Client: The target is the antibiotic biosynthesis monooxygenase from Halobacteria: MSGNGADDGDDLIVRVWHGWTDPEDADAYEQFLADPDDGLLATMSGEGFLGSDLLRRDAGEEVEFVTQIWFSNYDAVREFAGENYENAHVPEPARELLARWDDEATHYHCRASQRR
The starting nanobody is: QVQLVETGGGLVQPGGSLRLSCTASGFTFEDSIMNWVRQAPGKGLEWLSRIYEIENSIKYADSVKGRFTISRDNAKNTLYLQMNSLQPDDTAVYFCARGFILYSGKVPSKVSWGQGTQVTVSS

The two are predicted to dock like this:
């Protein structure tokens, strides 16, 4: 059964969003998002949801996190984020851990992907 | 102004039970992660349990799993800890806390705390 994946000529969509913690809060934020049993990213699912990556960069006075959430198409993005999908929805526990974050998420068409 | 007030502590014999309560105000209770944490005399903080209802997540430290039960009543803005089969090494000050706390007991800077309630288990 064909879908809207890259093999059908449709690009996958990656939703990219940035948040920053103070250094003392970074491990808690990472665990809140990425714990394999109950982290926020591990509980995501859905027909057009394809997965996520969490990236971390320790930069002295702050720690930067980048979430990349992969979708099969923009309909899946809208199911996840609503019709005004560029706006970020930051759950209350995340707001308590983050020092600052972007108001919007940026969406990219994935044009090529190589993994070894 | 976040306020958390623990009640229900006291002296109990080994094998006994206590129910702790934590009344919350100053934030949207049902949207928050809530925790119980304890500190035994001369020891560091020990995270015991958390509940985050939006994710349907309830977690316990191995040391209390099967004996303690966390619950919440959102209409009353109250968090509970039912403690059964208490033993002398459960003696501690028990705190409720709002926010995510690492399993190790390490506390992020923005966690809100109650003043604590003393639990003493002694024959």
């Amino acid at each position: 059964m064909s879908g809207n994946g890259a093999d059908d000529g449709d690009d996958l969509i990656v939703r990219v969003w940035h948040g920053w913690t103070d250094p003392e809060d970074a491990d808690a934020y990472e665990q809140f998002l990425a714990d394999p049993d109950d982290g926020l990213l591990a509980t995501m699912s859905g027909e057009g949801f394809l997965g996520s990556d969490l990236l971390r960069r320790d930069a002295g006075e702050e720690v930067e996190f980048v979430t990349q959430i992969w979708f099969s198409n923009y309909d899946a993005v809208r199911e996840f984020a609503g019709e005004n999908y560029e706006n970020a929805h930051v759950p209350e526990p995340a707001r308590e851990l983050l020092a600052r974050w972007d108001d919007e998420a940026t969406h990219y068409h994935c044009r090529a992907s190589q993994r070894r | 102004q976040v306020q958390l007030v623990e009640t229900g502590g006291g002296l109990v014999q080994p094998g006994g039970s206590l129910r702790l309560s934590c009344t919350a105000s100053g934030f949207t209770f049902e949207d928050s992660i809530m925790n119980w944490v304890r500190q035994a005399p001369g020891k560091g903080l020990e995270w015991l349990s958390r509940i985050y209802e939006i994710e349907n997540s309830i977690k316990y430290a191995d040391s209390v799993k099967g004996r303690f039960t966390i619950s919440r009543d959102n209409a009353k803005n109250t968090l509970y800890l039912q403690m059964n089969s208490l033993q002398p090494d459960d003696t501690a000050v028990y705190f409720c806390a709002r926010g995510f706390i690492l399993y190790s007991g390490k506390v992020p800077s923005k966690v809100s705390w109650g003043q604590g309630t003393q639990v003493t288990v002694s024959s």

Consultant: Every structure and binding outcome here is computed, and none is measured.

Client: Numbering each chain sequentially, what does p.Asp31Tyr do in the binder's CDR1?

Consultant: It is predicted to be harmful. Asp31 only grazes target Glu92 and Pro93, yet with tyrosine there the binder has no reliable placement. Such light contacts do not explain the loss.

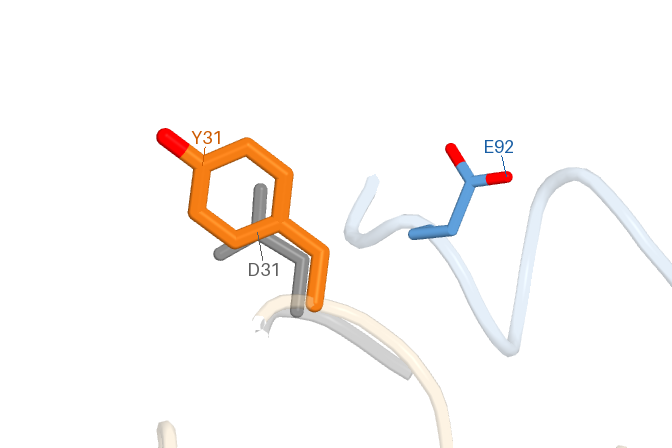
The p.Asp31Tyr replacement is shown with the old side chain in gray, the new one in orange and target Glu92 in blue. The close-ups each come from a single predicted structure, whose polar contacts are dashed; the description keeps to bonds found in a majority of the models.

Client: What about p.Ile33Arg, in the same loop?

Consultant: The modelled interaction gets weaker. Ile33 rests against target Phe32 and Pro93, and the variant's pose is uncertain. A long, charged side chain probably suits that nonpolar patch poorly.

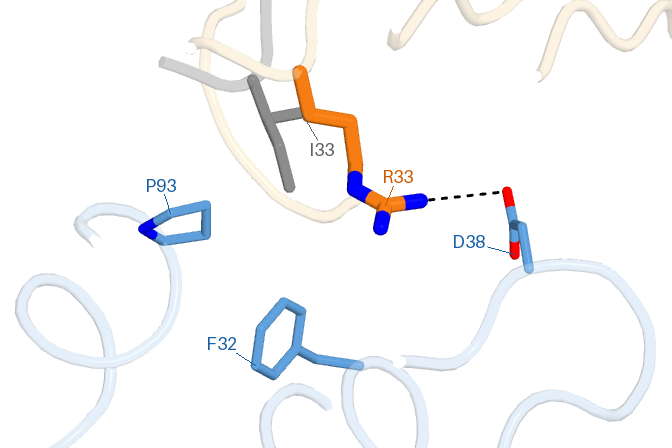
The p.Ile33Arg replacement appears with target Phe32, Asp38 and Pro93.

Client: And arginine one position earlier, p.Ser32Arg?

Consultant: That is also predicted to be harmful. Ser32 hydrogen-bonds to target Glu92. Arginine could in principle pair with that acid, but no dependable pose emerges, perhaps because it needs much more room than serine.

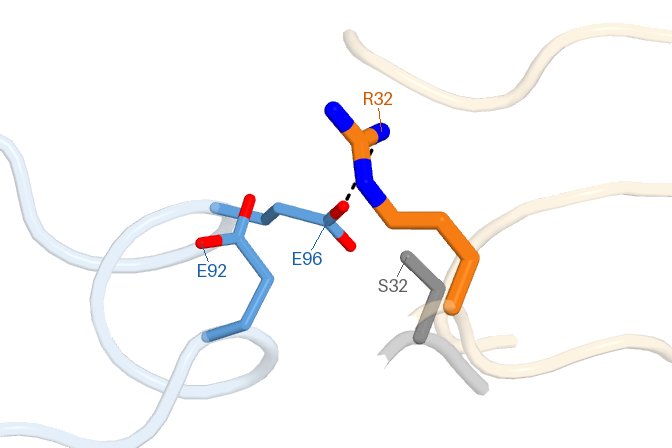
Target Glu92 and Glu96 are drawn with p.Ser32Arg.

Client: How does p.Glu55Gly/p.Ser109Tyr fare, spanning CDR2 and CDR3?

Consultant: The pair weakens the modelled interaction. Glu55 lies against target Leu40 and hydrogen-bonds to Thr43, while Ser109 makes both backbone and side-chain hydrogen bonds with target Asp25. The variant cannot be placed with confidence, and this result alone cannot divide the blame.

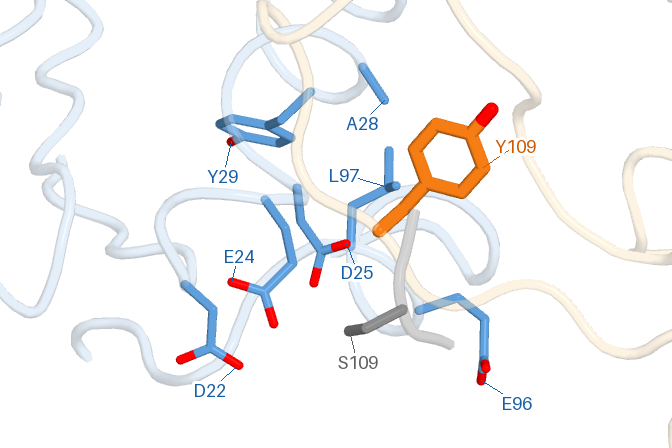
The p.Ser109Tyr replacement from the pair is overlaid on the earlier pose, with target residues including Asp25, Ala28 and Tyr29.

Client: What happens with p.Ser109Tyr alone?

Consultant: By itself it is predicted to be harmful, again leaving the pose unresolved. Tyrosine keeps a hydroxyl but carries it on a large ring, probably too far out to reproduce serine's bonding to target Asp25.

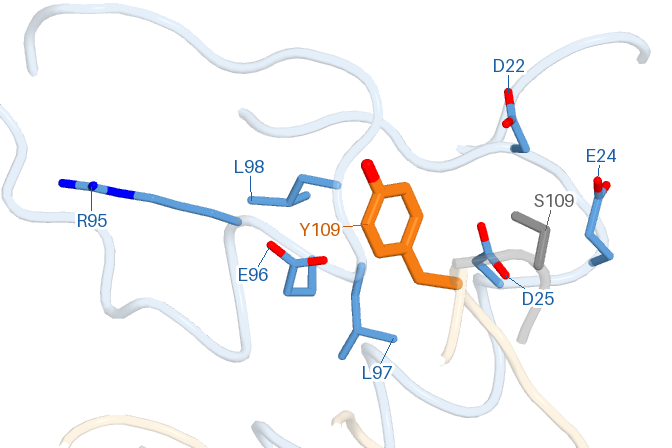
The single p.Ser109Tyr variant is overlaid on the earlier pose, with target residues including Glu24, Asp25 and Leu97.

Client: And p.Ile33Leu/p.Pro108Ser, in CDR1 and CDR3?

Consultant: The modelled interaction gets weaker, with no trustworthy pose. Both replacements alter nonpolar contacts: Ile33 with target Phe32 and Pro93, and Pro108 with target Ala28 and Leu97. Leucine branches differently, and serine gives up proline's rigid ring, so either could be responsible.

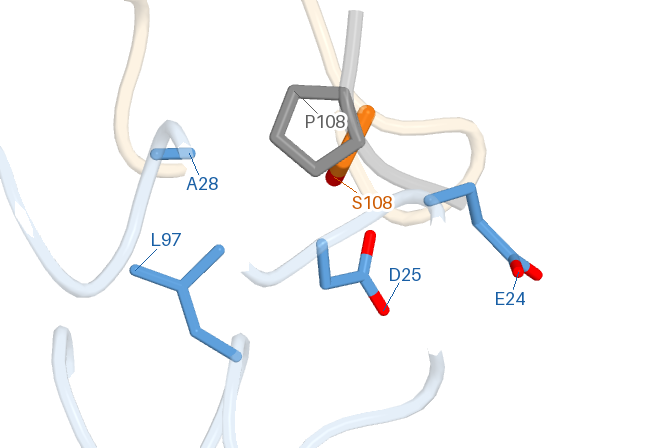
The p.Pro108Ser replacement is shown with target Glu24, Asp25, Ala28 and Leu97.

Client: What comes of p.Lys59Asn/p.Leu102Val, in CDR2 and CDR3?

Consultant: This variant is predicted to be harmful, so the starting sequence remains the working design. Lys59 touches target Asp38, and Leu102 covers target Asp27, Ala28 and Gln31. Losing a positive charge near an acid or shortening the leucine might matter, but the new pose is too uncertain to tell.

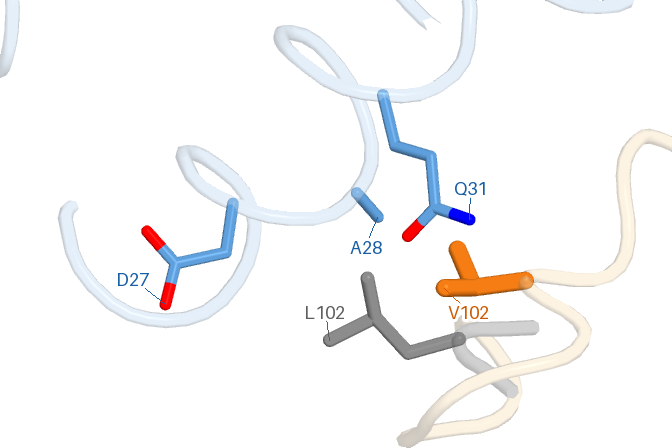
Target Asp27, Ala28 and Gln31 accompany p.Leu102Val.

Client: How about p.Ser32Ala/p.Glu55Arg, in CDR1 and CDR2?

Consultant: The modelled interaction gets much stronger, and both replacements enter the working design. Ala32 gives up the hydrogen bond to target Glu92 and has no lasting contact. Arg55 keeps glutamate's contacts with target Leu40 and Thr43 and adds a hydrogen bond to the Leu40 backbone. Elsewhere, binder Tyr103 gains hydrogen bonds to target Gln31 and Asp35. Trading a negative charge for a positive one plausibly suits this acidic surface, though neither replacement is assessed alone.

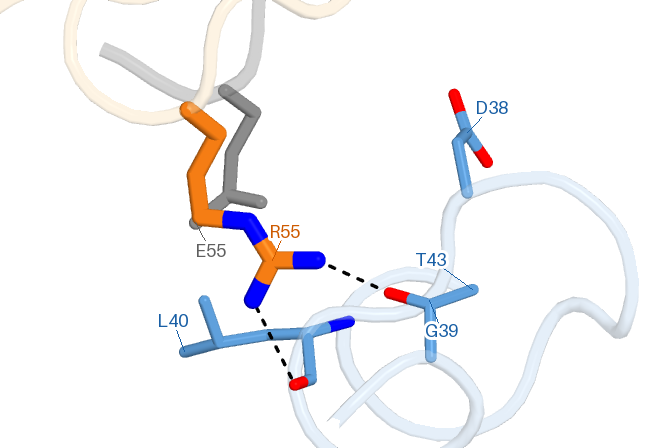
The p.Glu55Arg replacement appears with target Asp38, Gly39, Leu40 and Thr43.

Client: On that background, what does p.Asn56Gly/p.Tyr103Asp do?

Consultant: It is predicted to be helpful, and both are carried forward. Position 56 in CDR2 has no stable target contact before or after. In CDR3, Tyr103 leans on and hydrogen-bonds to target Gln31 and Asp35, whereas Asp103 bonds to Gln31 and sits near the like charge of Asp35. Binder Arg50 gains a salt bridge to that same Asp35, while binder Ser57 loses its bond to target Asp38. The new bridge may outweigh the repulsion, but glycine's flexibility could also contribute.

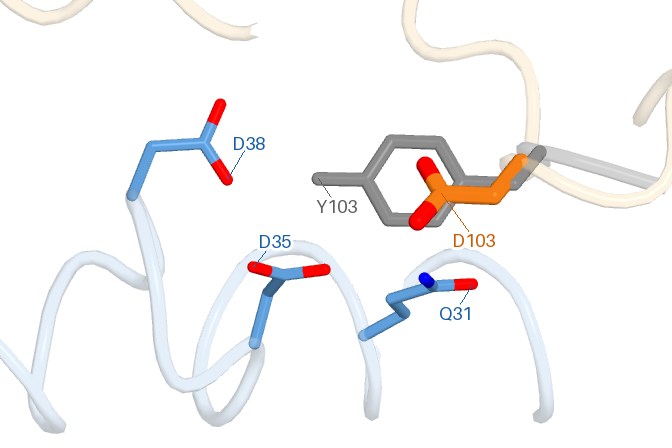
Target Gln31, Asp35 and Asp38 are drawn with p.Tyr103Asp.

Client: What is the effect of p.Phe100Leu in CDR3?

Consultant: The modelled interaction gets far weaker. Leucine meets the same target residues as phenylalanine, Ala28, Gln31 and Phe32, but binder Pro108 loses touch with target Leu97. The broad aromatic ring probably fills this site more completely: reaching the same neighbours does not guarantee the same fit.

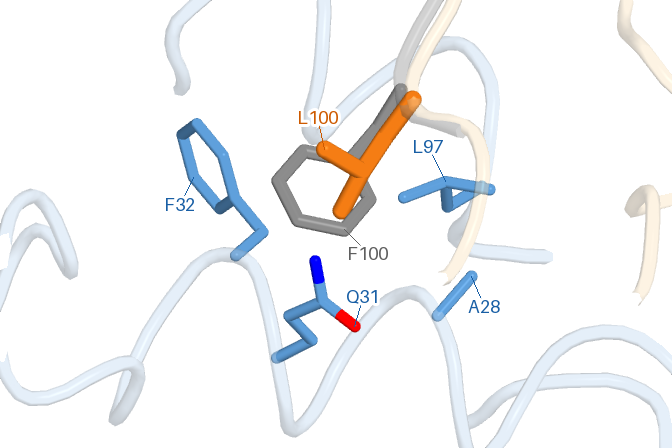
The p.Phe100Leu replacement is shown with target Ala28, Gln31, Phe32 and Leu97.

Client: And p.Asp103Trp?

Consultant: It is predicted to be very harmful. The aspartate that hydrogen-bonds to target Gln31 is gone, and the binder has no convincing placement. Tryptophan removes the like charge beside target Asp35, but its double ring may be too bulky for a site that accommodates tyrosine.

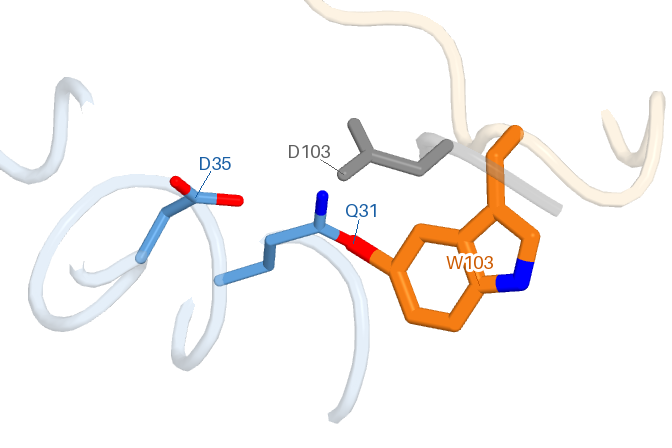
Target Gln31 and Asp35 accompany p.Asp103Trp.

Client: How does p.Ile33Asn/p.Arg98Tyr compare with the working design?

Consultant: Its modelled interaction is weaker. Asn33 still touches target Pro93 but loses Phe32. In CDR3, Arg98 forms salt bridges with target Glu92 and Glu96, which tyrosine reduces to a hydrogen bond with the first and packing against the second. Lost nonpolar contact and lost charge pairing are both plausible causes.

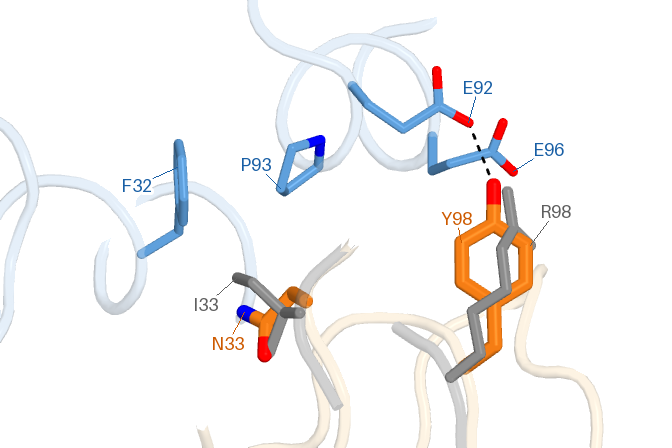
The p.Ile33Asn/p.Arg98Tyr pair appears with target Phe32, Glu92, Pro93 and Glu96.

Client: What about p.Leu102Arg?

Consultant: Arginine here is predicted to be harmful. It retains leucine's contacts with target Asp27, Ala28 and Gln31, even adding a hydrogen bond to Gln31. However, binder Lys106 loses its salt bridge to target Asp27, and binder Ser109 loses its bonds to target Asp25. The local gain seems to cost more further along the loop.

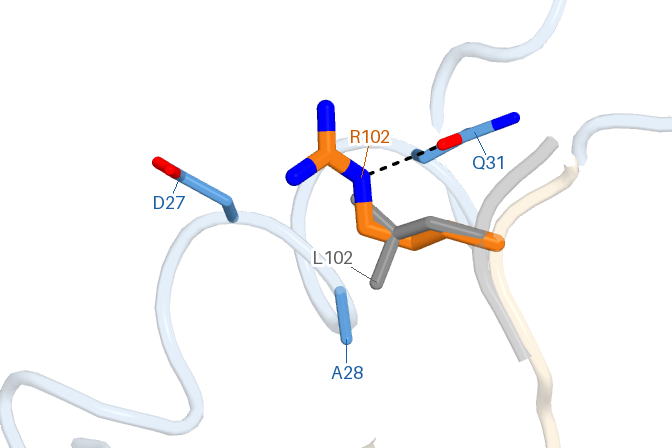
Target Asp27, Ala28 and Gln31 are drawn with p.Leu102Arg.

Client: Back in CDR2, what does p.Arg50His do?

Consultant: It weakens the modelled interaction. Arg50 makes salt bridges to target Asp35 and Asp38, whereas the shorter, mostly neutral histidine only hydrogen-bonds to Asp38. Binder Ser57 regains its bond to that residue, but binder Lys59 loses its packing and salt bridge with target Asp37. This acidic loop appears to favor arginine's reach and charge.

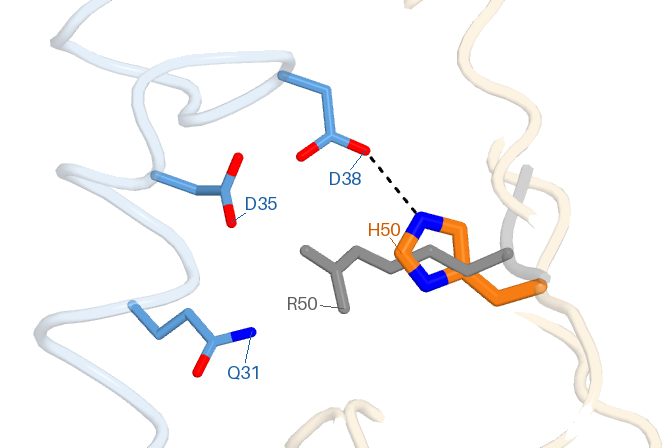
The p.Arg50His replacement is shown with target Gln31, Asp35 and Asp38.

Client: And p.Pro108Lys in CDR3?

Consultant: That replacement is predicted to be harmful. Proline nestles against target Ala28 and Leu97, while lysine merely brushes target Asp25. Binder Lys106 and Ser109 also lose their links to target Asp27 and Asp25, respectively, suggesting that proline helps position its neighbours.

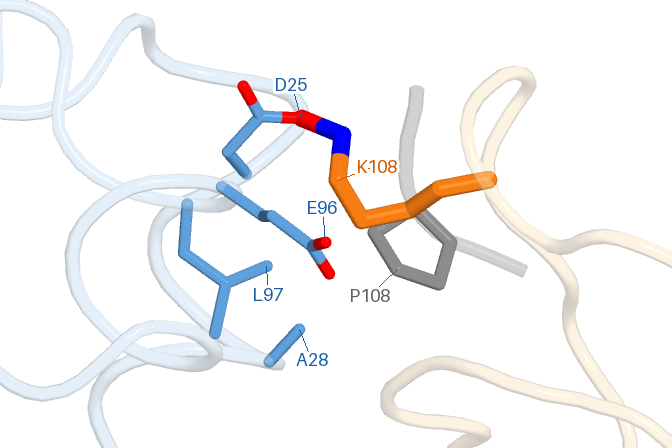
Target Asp25, Ala28, Glu96 and Leu97 accompany p.Pro108Lys.

Client: What does a charge reversal, p.Asp103Lys, do?

Consultant: The modelled interaction becomes much weaker. Lysine might be expected to pair with target Asp35, but it only skims target Gln31, without aspartate's hydrogen bond. Binder Arg50 loses its bridge to Asp35, and binder Lys59 leaves target Asp38, although binder Ser57 bonds there again. Aspartate may help arrange the binder's nearby positive side chains in a way lysine cannot.

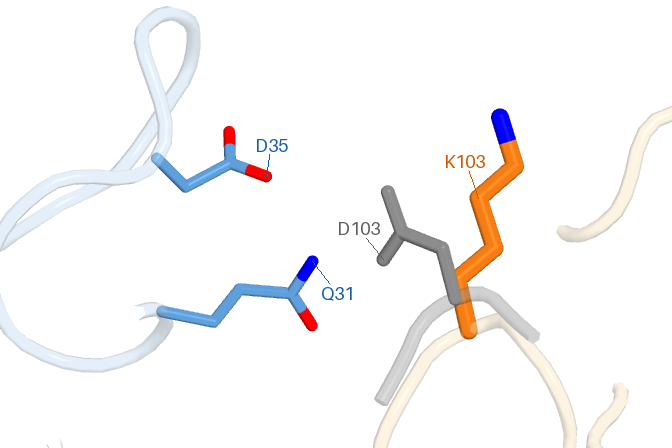
The p.Asp103Lys replacement appears with target Gln31 and Asp35.

Client: How does p.Leu102His fare?

Consultant: It is predicted to be helpful and joins the working design. Histidine stays against target Asp27 and Gln31 but drops leucine's contact with Ala28. Next door, binder Asp103 gains packing and a backbone hydrogen bond with Gln31, so the benefit may come from how the loop settles against the target helix.

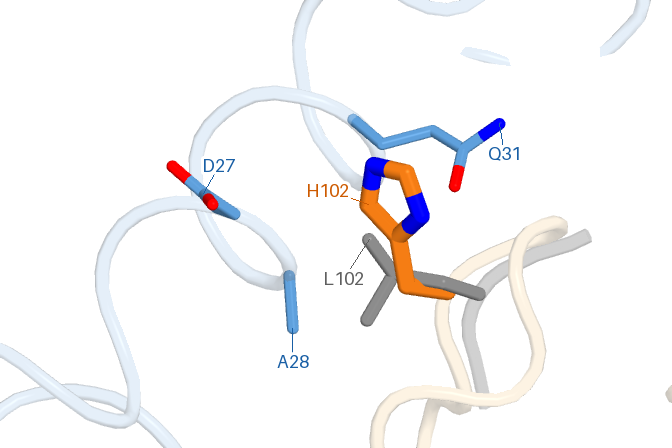
Target Asp27, Ala28 and Gln31 are drawn with p.Leu102His.

Client: What about p.Tyr52Leu/p.His102Met, in CDR2 and CDR3?

Consultant: The pair is predicted to be harmless, with no clear gain, so the working design stays as it is. Position 52 trades target Pro93 for Asp38, and Met102 touches target Ala28 as well as Asp27 and Gln31. Binder Arg55 and Lys59 lose packing with target Leu40 and Asp35, respectively, and binder Asp103 loses its backbone bond. The gains and losses may cancel, so neither replacement is necessarily neutral alone.

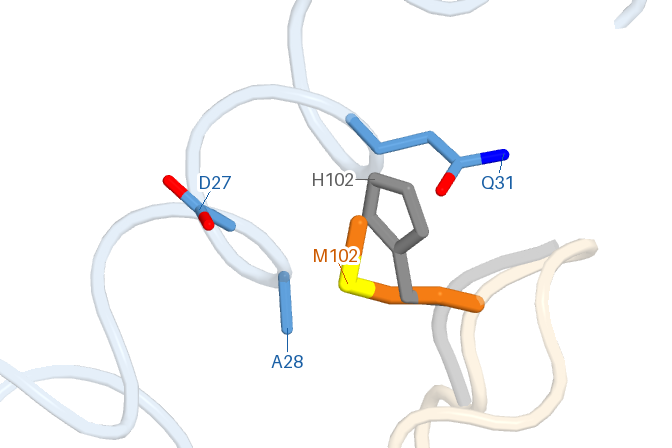
The p.His102Met replacement is shown with target Asp27, Ala28 and Gln31.

Client: And p.Pro108Phe?

Consultant: The modelled interaction gets weaker. Phenylalanine hardly reaches target Ala28 and loses Leu97, while binder Val107 moves against target Asp27 and Ala28. Binder Arg50 loses its bridge to target Asp35, Lys59 its packing there, and His102 its contact with target Asp27. Binder Asp103 also approaches the like charge of target Asp37. Nonpolar character alone apparently cannot substitute for proline's shape.

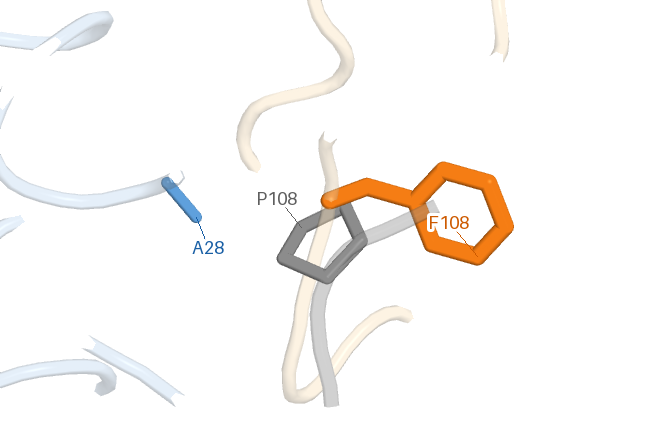
The p.Pro108Phe replacement appears with target Ala28, with the old binder overlaid on the new pose.

Client: Which design is best overall?

Consultant: It is the one carrying p.Ser32Ala/p.Glu55Arg/p.Asn56Gly/p.Leu102His/p.Tyr103Asp. Its modelled interaction is much stronger than the starting nanobody's, and its interface is confidently predicted. Its sequence is: QVQLVETGGGLVQPGGSLRLSCTASGFTFEDAIMNWVRQAPGKGLEWLSRIYEIRGSIKYADSVKGRFTISRDNAKNTLYLQMNSLQPDDTAVYFCARGFIHDSGKVPSKVSWGQGTQVTVSS

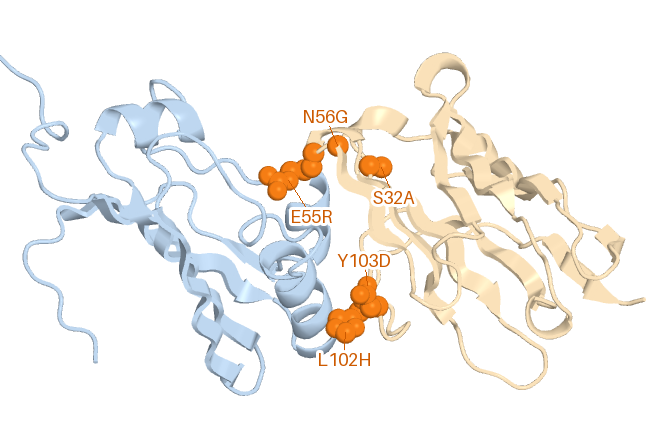
The whole final complex shows the target in pale blue and the binder in pale orange, with the changed side chains as orange spheres.

Client: What does this target want from a binder?

Consultant: The predictions favor a nonpolar centre flanked by positive charge. Binder Ile33, aromatic Phe100 and compact Pro108 together cover target Ala28, Phe32, Pro93 and Leu97. Binder Arg50 and Lys59 engage the target loop bearing Asp35, Asp37 and Asp38, while Arg98 pairs with target Glu96 and Lys106 with target Asp27. Binder Arg55, favored together with Ala32, reaches target Leu40 and Thr43.

Along the target helix, they favor His102 and a short hydrogen-bonding side chain, Asp103, against target Gln31, with small Ser109 at target Asp25. They disfavor arginine at binder positions 32, 33 and 102, tyrosine at 31 and 109, lysine or tryptophan at 103, smaller side chains at 50 and 100, and replacing Pro108. Even on this acidic surface, added positive charge appears useful only where it preserves the neighbouring contacts.